# Tuning a minibinder against a Halorhabdus TrkA-N domain protein

The starting design is an 89-residue minibinder that lays its second and third helices against the target, a TrkA-N domain protein from Halorhabdus.

Target sequence: MSDDMTSRVDVVVIGRTSDVRAVAEELAASQTVVFVTDRHDQARAAERAGVSTHRTTFETGLGREGVAAEAALVATEEDAVNLLLTQHLRVRGDVDTVITRINDETRRVAFDDVATETLTPAETDVRTVRDTLEAS

Starting binder: DEEEEEEEDFGFKNKEFRDIFEEVKDIAEQIEEEVEEEEDEEEEEKAFKLFKEILRLRRKAMRKFPDSKVSVKAQAELNKIITKALEKI

The two are predicted to dock like this:
Amino acid sequence: MSDDMTSRVDVVVIGRTSDVRAVAEELAASQTVVFVTDRHDQARAAERAGVSTHRTTFETGLGREGVAAEAALVATEEDAVNLLLTQHLRVRGDVDTVITRINDETRRVAFDDVATETLTPAETDVRTVRDTLEAS
Amino acid sequence: DEEEEEEEDFGFKNKEFRDIFEEVKDIAEQIEEEVEEEEDEEEEEKAFKLFKEILRLRRKAMRKFPDSKVSVKAQAELNKIITKALEKI
């Protein structure tokens, strides 16, 4: 029977830069994707590309209840933002798979109990994200 | 009803949340002291163990107060403290 996904998203992609937005756009070709950003220009570009987009300051945009999705990618240039958003997704969003970018490797220990998978800045591309999602 | 004060920036009307917030603040201050005084492997392990306790407390707060407009502002202040602590490590 038809797949009813009205209350869930396949992947939430959170970022501030065009490379992360491109990942969201490429995933959206085959999955239900929401792109979340606090950057006006990135939100507008994603909307023009036809990707469901939510612009927020991250505290309110993920909602007080979180976001219900099967997986998430959290990839900004700020480790603290990534960590705190990841925890929000795991605790309030009921998101079981969260792939989180770590920009400073010395902080990896802080992510161990929160992120399910991690990426480096060099690994933030659609191929690696897809491979990580499929291995999860 | 007195609304002449700034809207509750201190959105800490709930004692349980305030207690968690103050504990996080105390641990963050301890992390800053640990990191600035020592630079060996044992001190780094202590700092990250303390930081994981902060994350545990934040998770507790998020589970206990999942839907509160006051906690949006309070969570922003909490997140700021945690961000600063992580940047010190």
């Amino acid at each position: 029977m038809s797949d009813d996904m009205t209350s869930r998203v396949d992947v939430v992609v959170i970022g501030r830069t065009s490379d992360v937005r491109a990942v969201a756009e490429e995933l959206a070709a085959s999955q239900t994707v929401v792109f979340v950003t606090d950057r006006h220009d990135q939100a507008r570009a994603a909307e023009r590309a036809g990707v469901s987009t939510h612009r927020t300051t991250f505290e309110t945009g993920l909602g007080r209840e979180g976001v219900a999705a099967e997986a998430a990618l959290v990839a900004t240039e700020e480790d603290a933002v990534n960590l705190l958003l990841t925890q929000h997704l795991r605790v309030r969003g009921d998101v079981d798979t969260v792939i989180t970018r770590i920009n400073d490797e010395t902080r990896r220990v802080a992510f161990d109990d929160v992120a399910t998978e991690t990426l480096t800045p060099a690994e933030t591309d659609v191929r690696t994200v897809r491979d990580t999602l499929e291995a999860s | 009803d007195e609304e002449e004060e700034e809207e509750e920036d201190f959105g800490f009307k709930n004692k349980e949340f305030r207690d968690i917030f103050e504990e996080v603040k105390d641990i963050a201050e301890q992390i800053e002291e640990e990191v600035e005084e020592e630079e060996d492997e044992e001190e780094e392990e202590k700092a990250f163990k303390l930081f994981k306790e902060i994350l545990r407390l934040r998770r507790k707060a998020m589970r206990k107060f999942p839907d509160s407009k006051v906690s949006v502002k309070a969570q922003a202040e909490l997140n700021k403290i945690i961000t600063k602590a992580l940047e010190k490590i």

Binder helix 2 runs from Phe48, near target Val109 and Ala110, to Met62, near target Val91 and Arg92. Along the way, binder Arg58 hydrogen-bonds to target Gln87 and the backbone of Leu84. Helix 3 stretches from target Thr60 past Leu84 and Ala80 to Arg107, and a loop joins the two helices.

Every structure and binding change here is a computational prediction, not an experimental observation. Each mutant is made from, and compared with, the best design so far, which I call the working design.

## Helix 3 and the connecting loop

I82Y replaces a helix 3 isoleucine that rests against target Leu84. The change appears to impair predicted binding. The mutant has no reliable placement on the target, so its contacts can't be read. Tyrosine is longer and ends in a polar hydroxyl, which may fit this hydrophobic spot poorly.

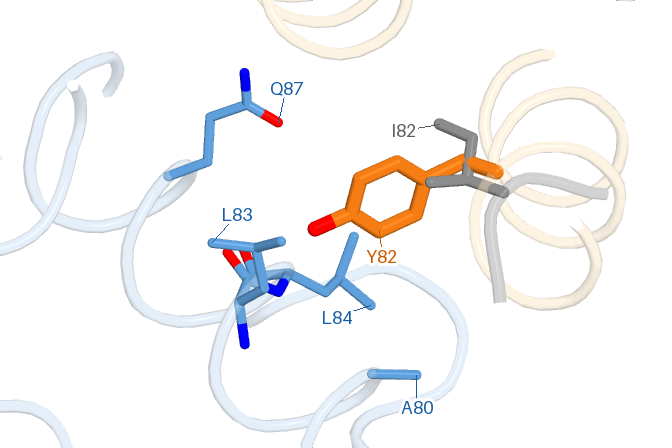
I82Y near target Ala80, Leu83, Leu84 and Gln87, with the old side chain gray, the new one orange and target residues blue. These views use one predicted model apiece and draw its polar contacts as dashes; the discussion ignores those that don't recur across predictions.

S68K changes a loop serine that makes no consistent contact with the target. The predicted interaction suffers badly, and the binding mode becomes uncertain. Lost contacts can't account for this, but a small serine may help the loop turn in a way that a long lysine does not.

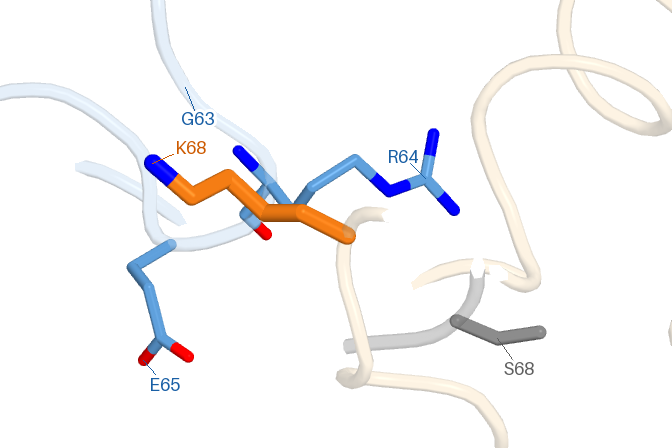
S68K overlaid on the earlier pose, near target Gly63, Arg64 and Glu65.

M62D sits at the end of helix 2, where methionine touches target Gln87, His88, Val91 and Arg92. Against the working design, the mutant is predicted to bind much more weakly, with no trustworthy pose. Aspartate is short and charged, so it probably cannot cover Val91 and the nonpolar parts of its neighbors, even with an arginine nearby to pair with.

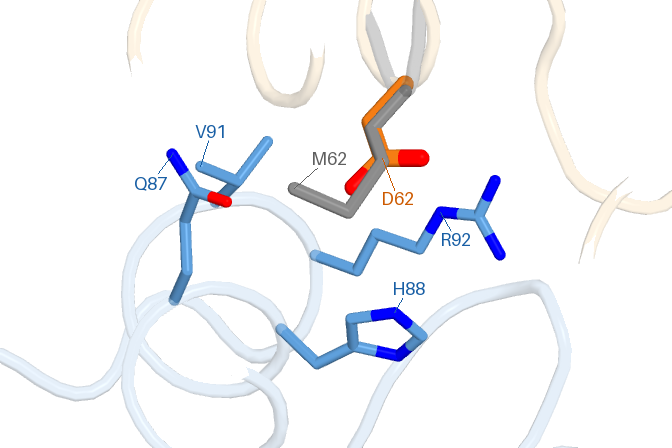
M62D overlaid on the earlier pose, with target Gln87, His88, Val91 and Arg92.

D67E lengthens a loop aspartate that only grazes target Arg64. In this mutant, the modelled interaction is strengthened. Glu67 lies against target Arg92 and forms a salt bridge with it. The extra methylene likely supplies the necessary reach, and the gain seems to outweigh the like charge of nearby target Glu65. D67E becomes the working design.

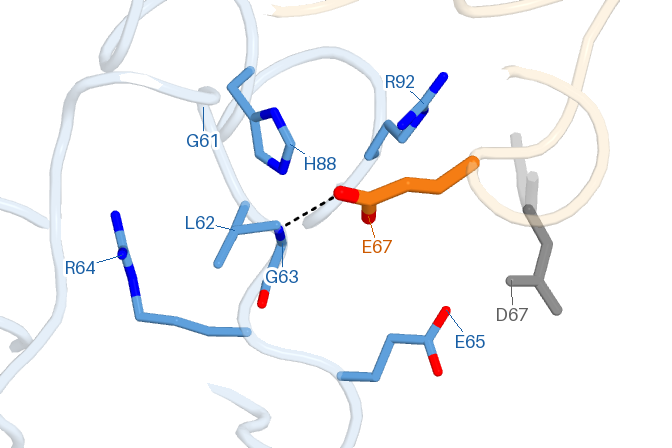
D67E among target residues including Arg64, Glu65, His88 and Arg92.

F65L alters a loop phenylalanine whose backbone hydrogen-bonds to target Arg92. The computed verdict is a greatly impaired binder, without a dependable docking position. Leucine offers the same backbone groups, so the contact doesn't explain the loss. The aromatic ring may support the binder's own loop.

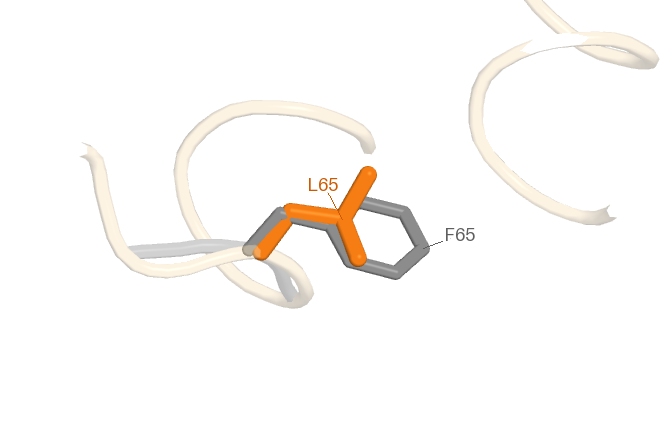
F65L overlaid on the earlier pose, with no target residue close enough to draw.

K80R exchanges one positive residue for another at a helix 3 position with no lasting target contact. It appears to impair predicted binding severely, and the model cannot settle on a pose. The contacts offer no explanation for such a large response to a conservative change.

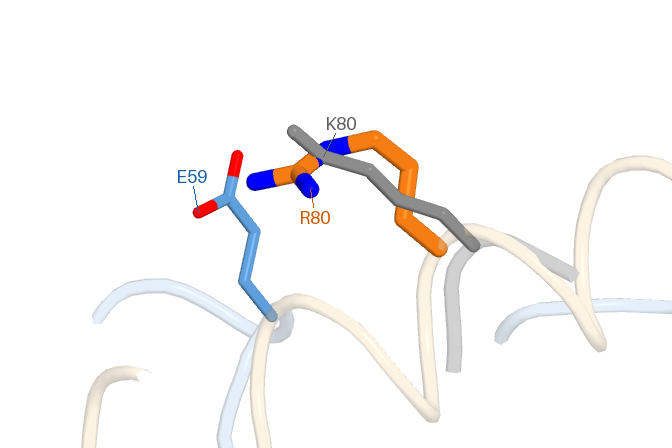
K80R near target Glu59.

V72L enlarges a helix 3 valine that touches target Thr60. The computed interaction suffers heavily, leaving the binder's placement in doubt. Leucine's branched tip may sit awkwardly here, though that is a guess.

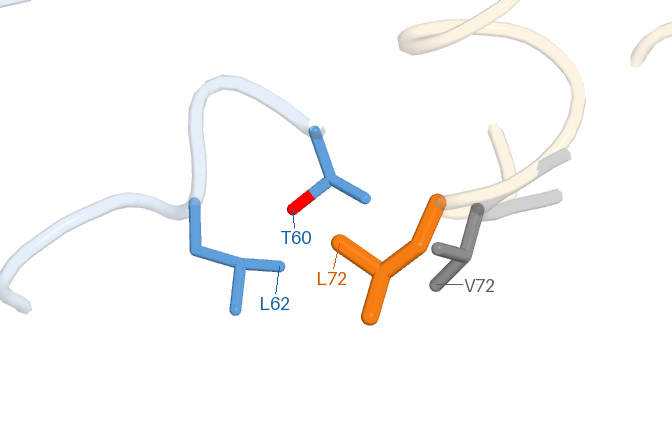
V72L overlaid on the earlier pose, near target Thr60 and Leu62.

L86R changes a leucine near the end of helix 3 that contacts target Asp79, Ala80 and Arg107. The mutant is expected to bind far more weakly than the working design, and no convincing pose emerges. Although Asp79 offers an opposite charge, arginine would bring its own charge into a partly hydrophobic site next to Arg107, a plausible reason for the loss.

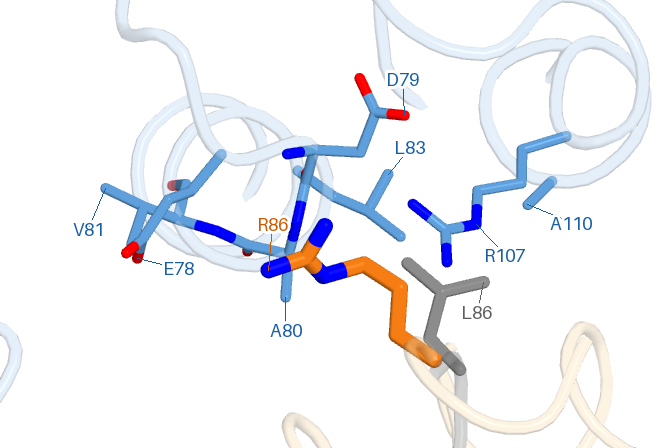
L86R overlaid on the earlier pose, with target residues including Asp79, Ala80, Leu83 and Arg107.

V72K returns to the valine beside target Thr60. Here the predicted interaction is greatly strengthened. Lys72 touches Thr60 just as valine did, with no new salt bridge, so the contacts don't explain the gain. Given the leucine result, a flexible chain with a water-friendly tip may suit this position better than a branched hydrophobe. The working design is now D67E/V72K.

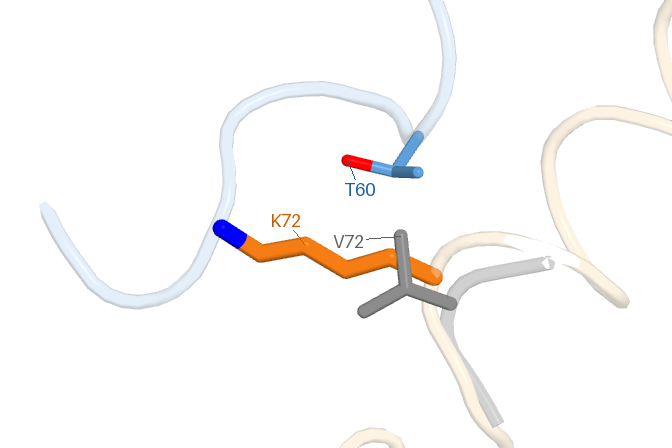
V72K beside target Thr60.

L86F puts an aromatic ring in place of the leucine against target Asp79, Ala80 and Arg107. The prediction is an improved binder. Phe86 keeps those neighbors and also reaches target Leu83, Ala110 and Phe111. The backbones of binder Phe86 and Glu87 now hydrogen-bond to Arg107, while Lys72 loses touch with Thr60.

Read alongside L86R, this suggests a hydrophobic pocket that leucine only partly fills. The working design becomes D67E/V72K/L86F.

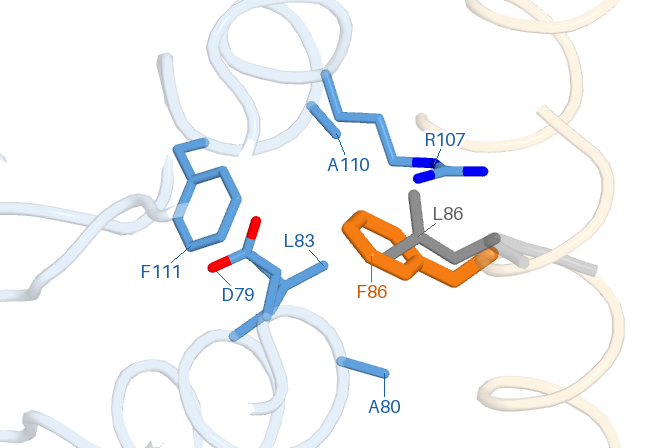
L86F with target Asp79, Ala80, Leu83, Arg107, Ala110 and Phe111.

## Along the two contact helices

M62L swaps the methionine that, in the working design, touches target Gln87, Val91 and Arg92. It appears to have essentially no effect on predicted binding. Leu62 keeps the same partners, although binder Glu67 no longer lies snugly against Arg92. With aspartate faring so poorly here, nonpolar bulk seems to matter more than methionine's particular shape. Met62 stays.

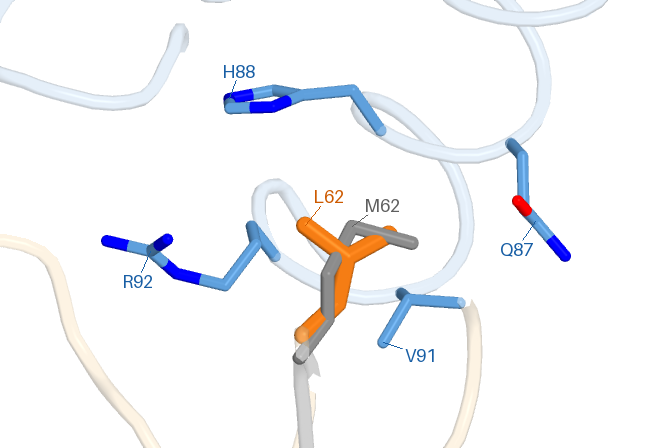
M62L with target Gln87, His88, Val91 and Arg92.

E87N removes the charge from a helix 3 glutamate whose backbone hydrogen-bonds to target Arg107. The modelled interaction is about the same. Asn87 makes the same bond, as is reasonable for a contact that doesn't use the side chain. The change is not kept.

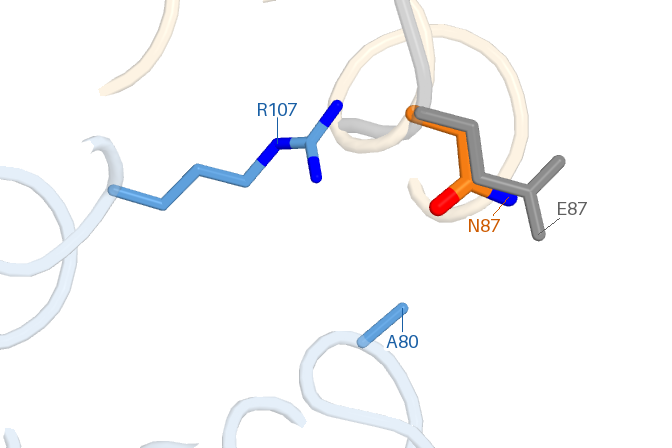
E87N near target Ala80 and Arg107.

L55M changes a helix 2 leucine that touches target Leu83 and has a backbone hydrogen bond to target Gln87. Mutant and working design are predicted to bind about equally. Met55 retains both contacts, and its side chain also reaches target Leu84, Gln87 and Val114. The wider coverage may be offset by the cost of ordering a more flexible chain. Leu55 stays.

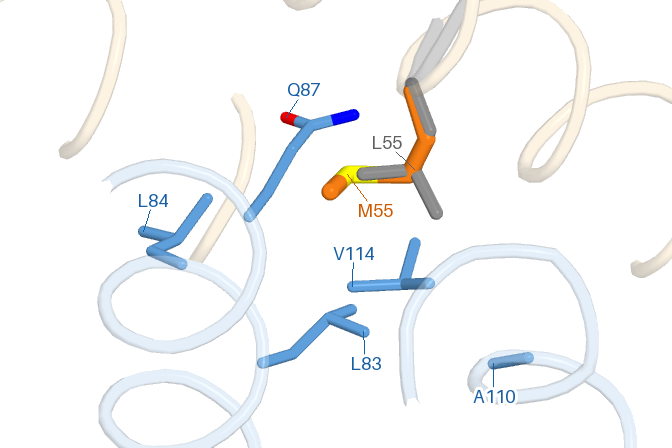
L55M with target Leu83, Leu84, Gln87, Ala110 and Val114.

## The binder's termini and the edges of the interface

E6L replaces a glutamate in the binder's acidic N-terminal stretch, which has no regular contact with the target. Predicted binding is preserved. Leu6 finds no steady partner either, presumably because it lies away from the interface, and the change is set aside.

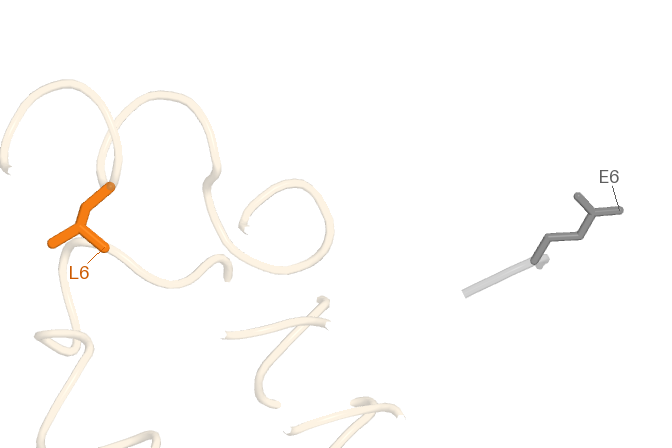
E6L with the old binder overlaid on the new pose and no target residue close enough to draw.

I89V trims the binder's C-terminal isoleucine, which brushes target Arg107 and Ala110. The computed verdict is a roughly equivalent binder. Val89 just skims Arg107. Elsewhere, binder Lys52 hydrogen-bonds to the backbone of target Val109, the Met62 backbone bonds to target Arg92, and Lys72 regains target Thr60. These additions bring no clear benefit, and Ile89 stays.

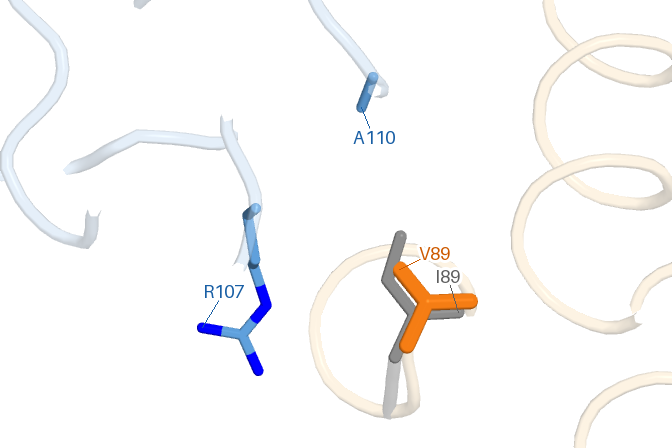
I89V near target Arg107 and Ala110.

A76L enlarges a helix 3 alanine in glancing contact with target Glu59 and Thr60. It appears to make little difference to predicted binding. Leu76 sits more fully against both, but covering polar loop residues with a hydrophobe probably earns little. It is not carried forward.

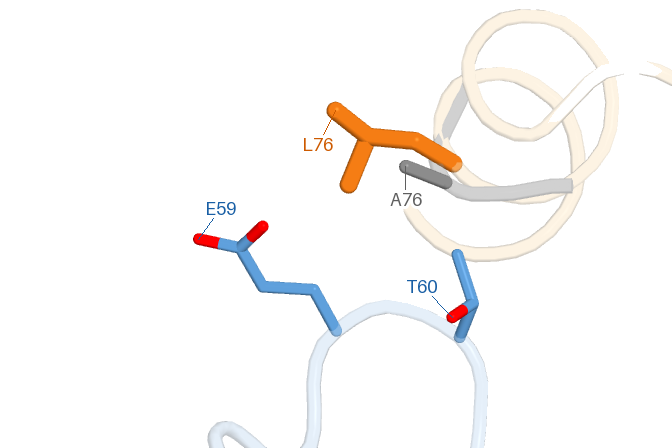
A76L beside target Glu59 and Thr60.

K52R changes a helix 2 lysine that touches target Val109 and, in the working design, forms a salt bridge with target Asp112. The predicted interaction is largely unaffected. Arg52 gives up those contacts and pairs with target Asp113, which was the lysine's partner in the starting design. The neighboring aspartates seem to be interchangeable partners for a positive side chain. Lys52 stays.

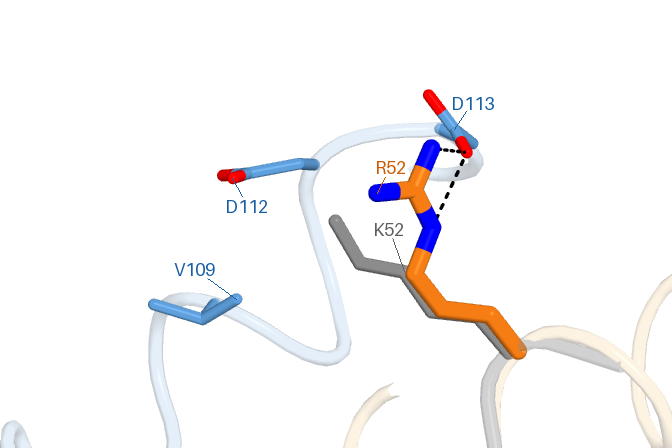
K52R with target Val109, Asp112 and Asp113.

I89E puts a negative side chain in place of the terminal isoleucine that lightly contacts target Arg107 and Ala110. This mutant is predicted to bind more weakly than the working design, so it is dropped. Glu89 makes no steady contact, even with Arg107. On helix 2, Phe48 loses target Arg107, Phe51 loses Ala110, and Lys52 loses Val109.

The mutant does gain a salt bridge from Lys52 to target Asp113, plus the Met62 and Lys72 contacts seen with I89V. Since valine is tolerated, a nonpolar residue at position 89 may help hold the neighboring hydrophobic cluster together.

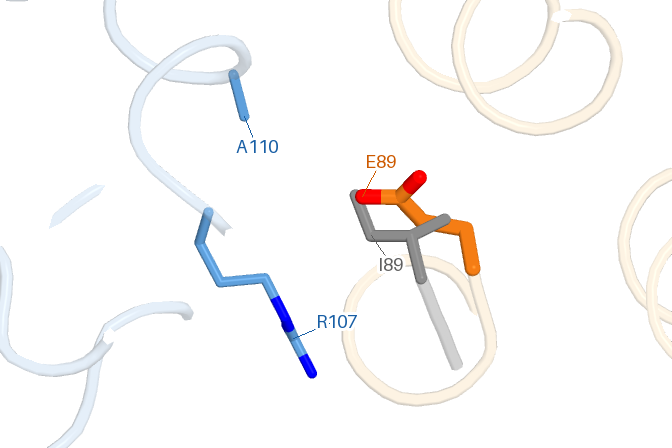
I89E near target Arg107 and Ala110.

A76K places a lysine where alanine only just reaches target Glu59 and Thr60. The modelled interaction stays about level. Lys76 lies against both and forms a salt bridge with Glu59. An exposed ion pair competes with water, which may be why it adds so little. Ala76 stays.

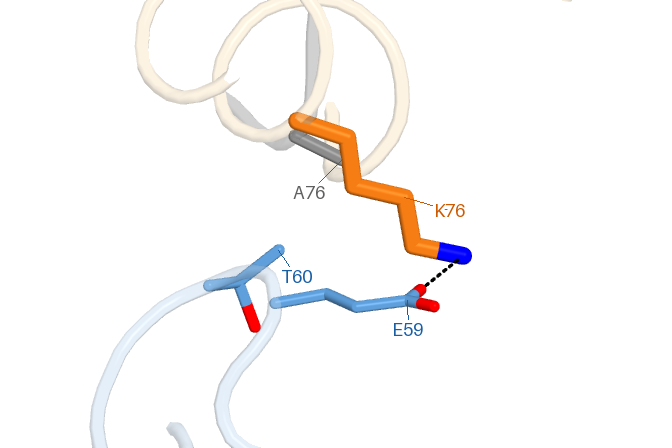
A76K beside target Glu59 and Thr60.

## The interface as a whole

The best design overall is D67E/V72K/L86F. It is predicted to bind far better than the starting design, and its interface is modelled with confidence.

Final binder: DEEEEEEEDFGFKNKEFRDIFEEVKDIAEQIEEEVEEEEDEEEEEKAFKLFKEILRLRRKAMRKFPESKVSKKAQAELNKIITKAFEKI

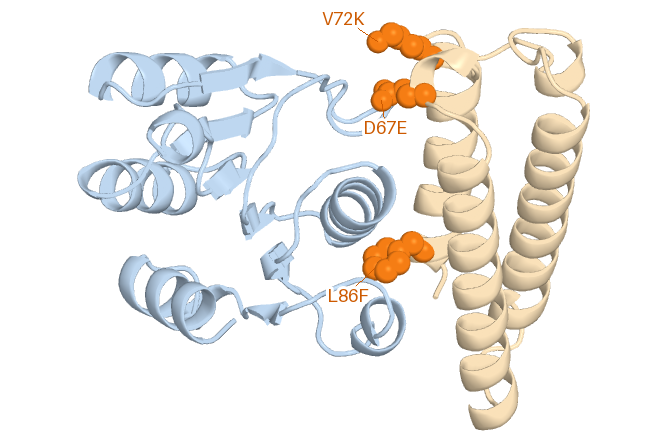
The final complex, with the target pale blue, the binder pale orange and side chains that differ from the start as orange spheres.

The predictions favor nonpolar coverage of the target's helices. Binder position 86 does best with phenylalanine, reaching target Leu83, Ala110 and Phe111. Binder Phe48 and Phe51 cover the adjoining surface, and Arg58 hydrogen-bonds in the middle, though none of these three was varied. Binder positions 55 and 62 accept leucine or methionine, position 82 prefers isoleucine to tyrosine against target Leu84, and position 89 takes isoleucine or valine.

Around that core, the predictions favor glutamate at binder position 67, long enough to reach target Arg92, and lysine at 72, whose large benefit remains unexplained. Either lysine or arginine serves at 52, facing target Asp112 and Asp113. Extra contacts from position 76 bring no clear gain.

The changes to avoid are aspartate at binder position 62, arginine at 86 and glutamate at 89, each of which puts a charge where a hydrophobe is preferred, along with leucine at 72. The predictions also favor keeping binder Phe65, Ser68 and Lys80: their side chains make no steady target contact, yet the replacement tried at each is computed to cost a great deal.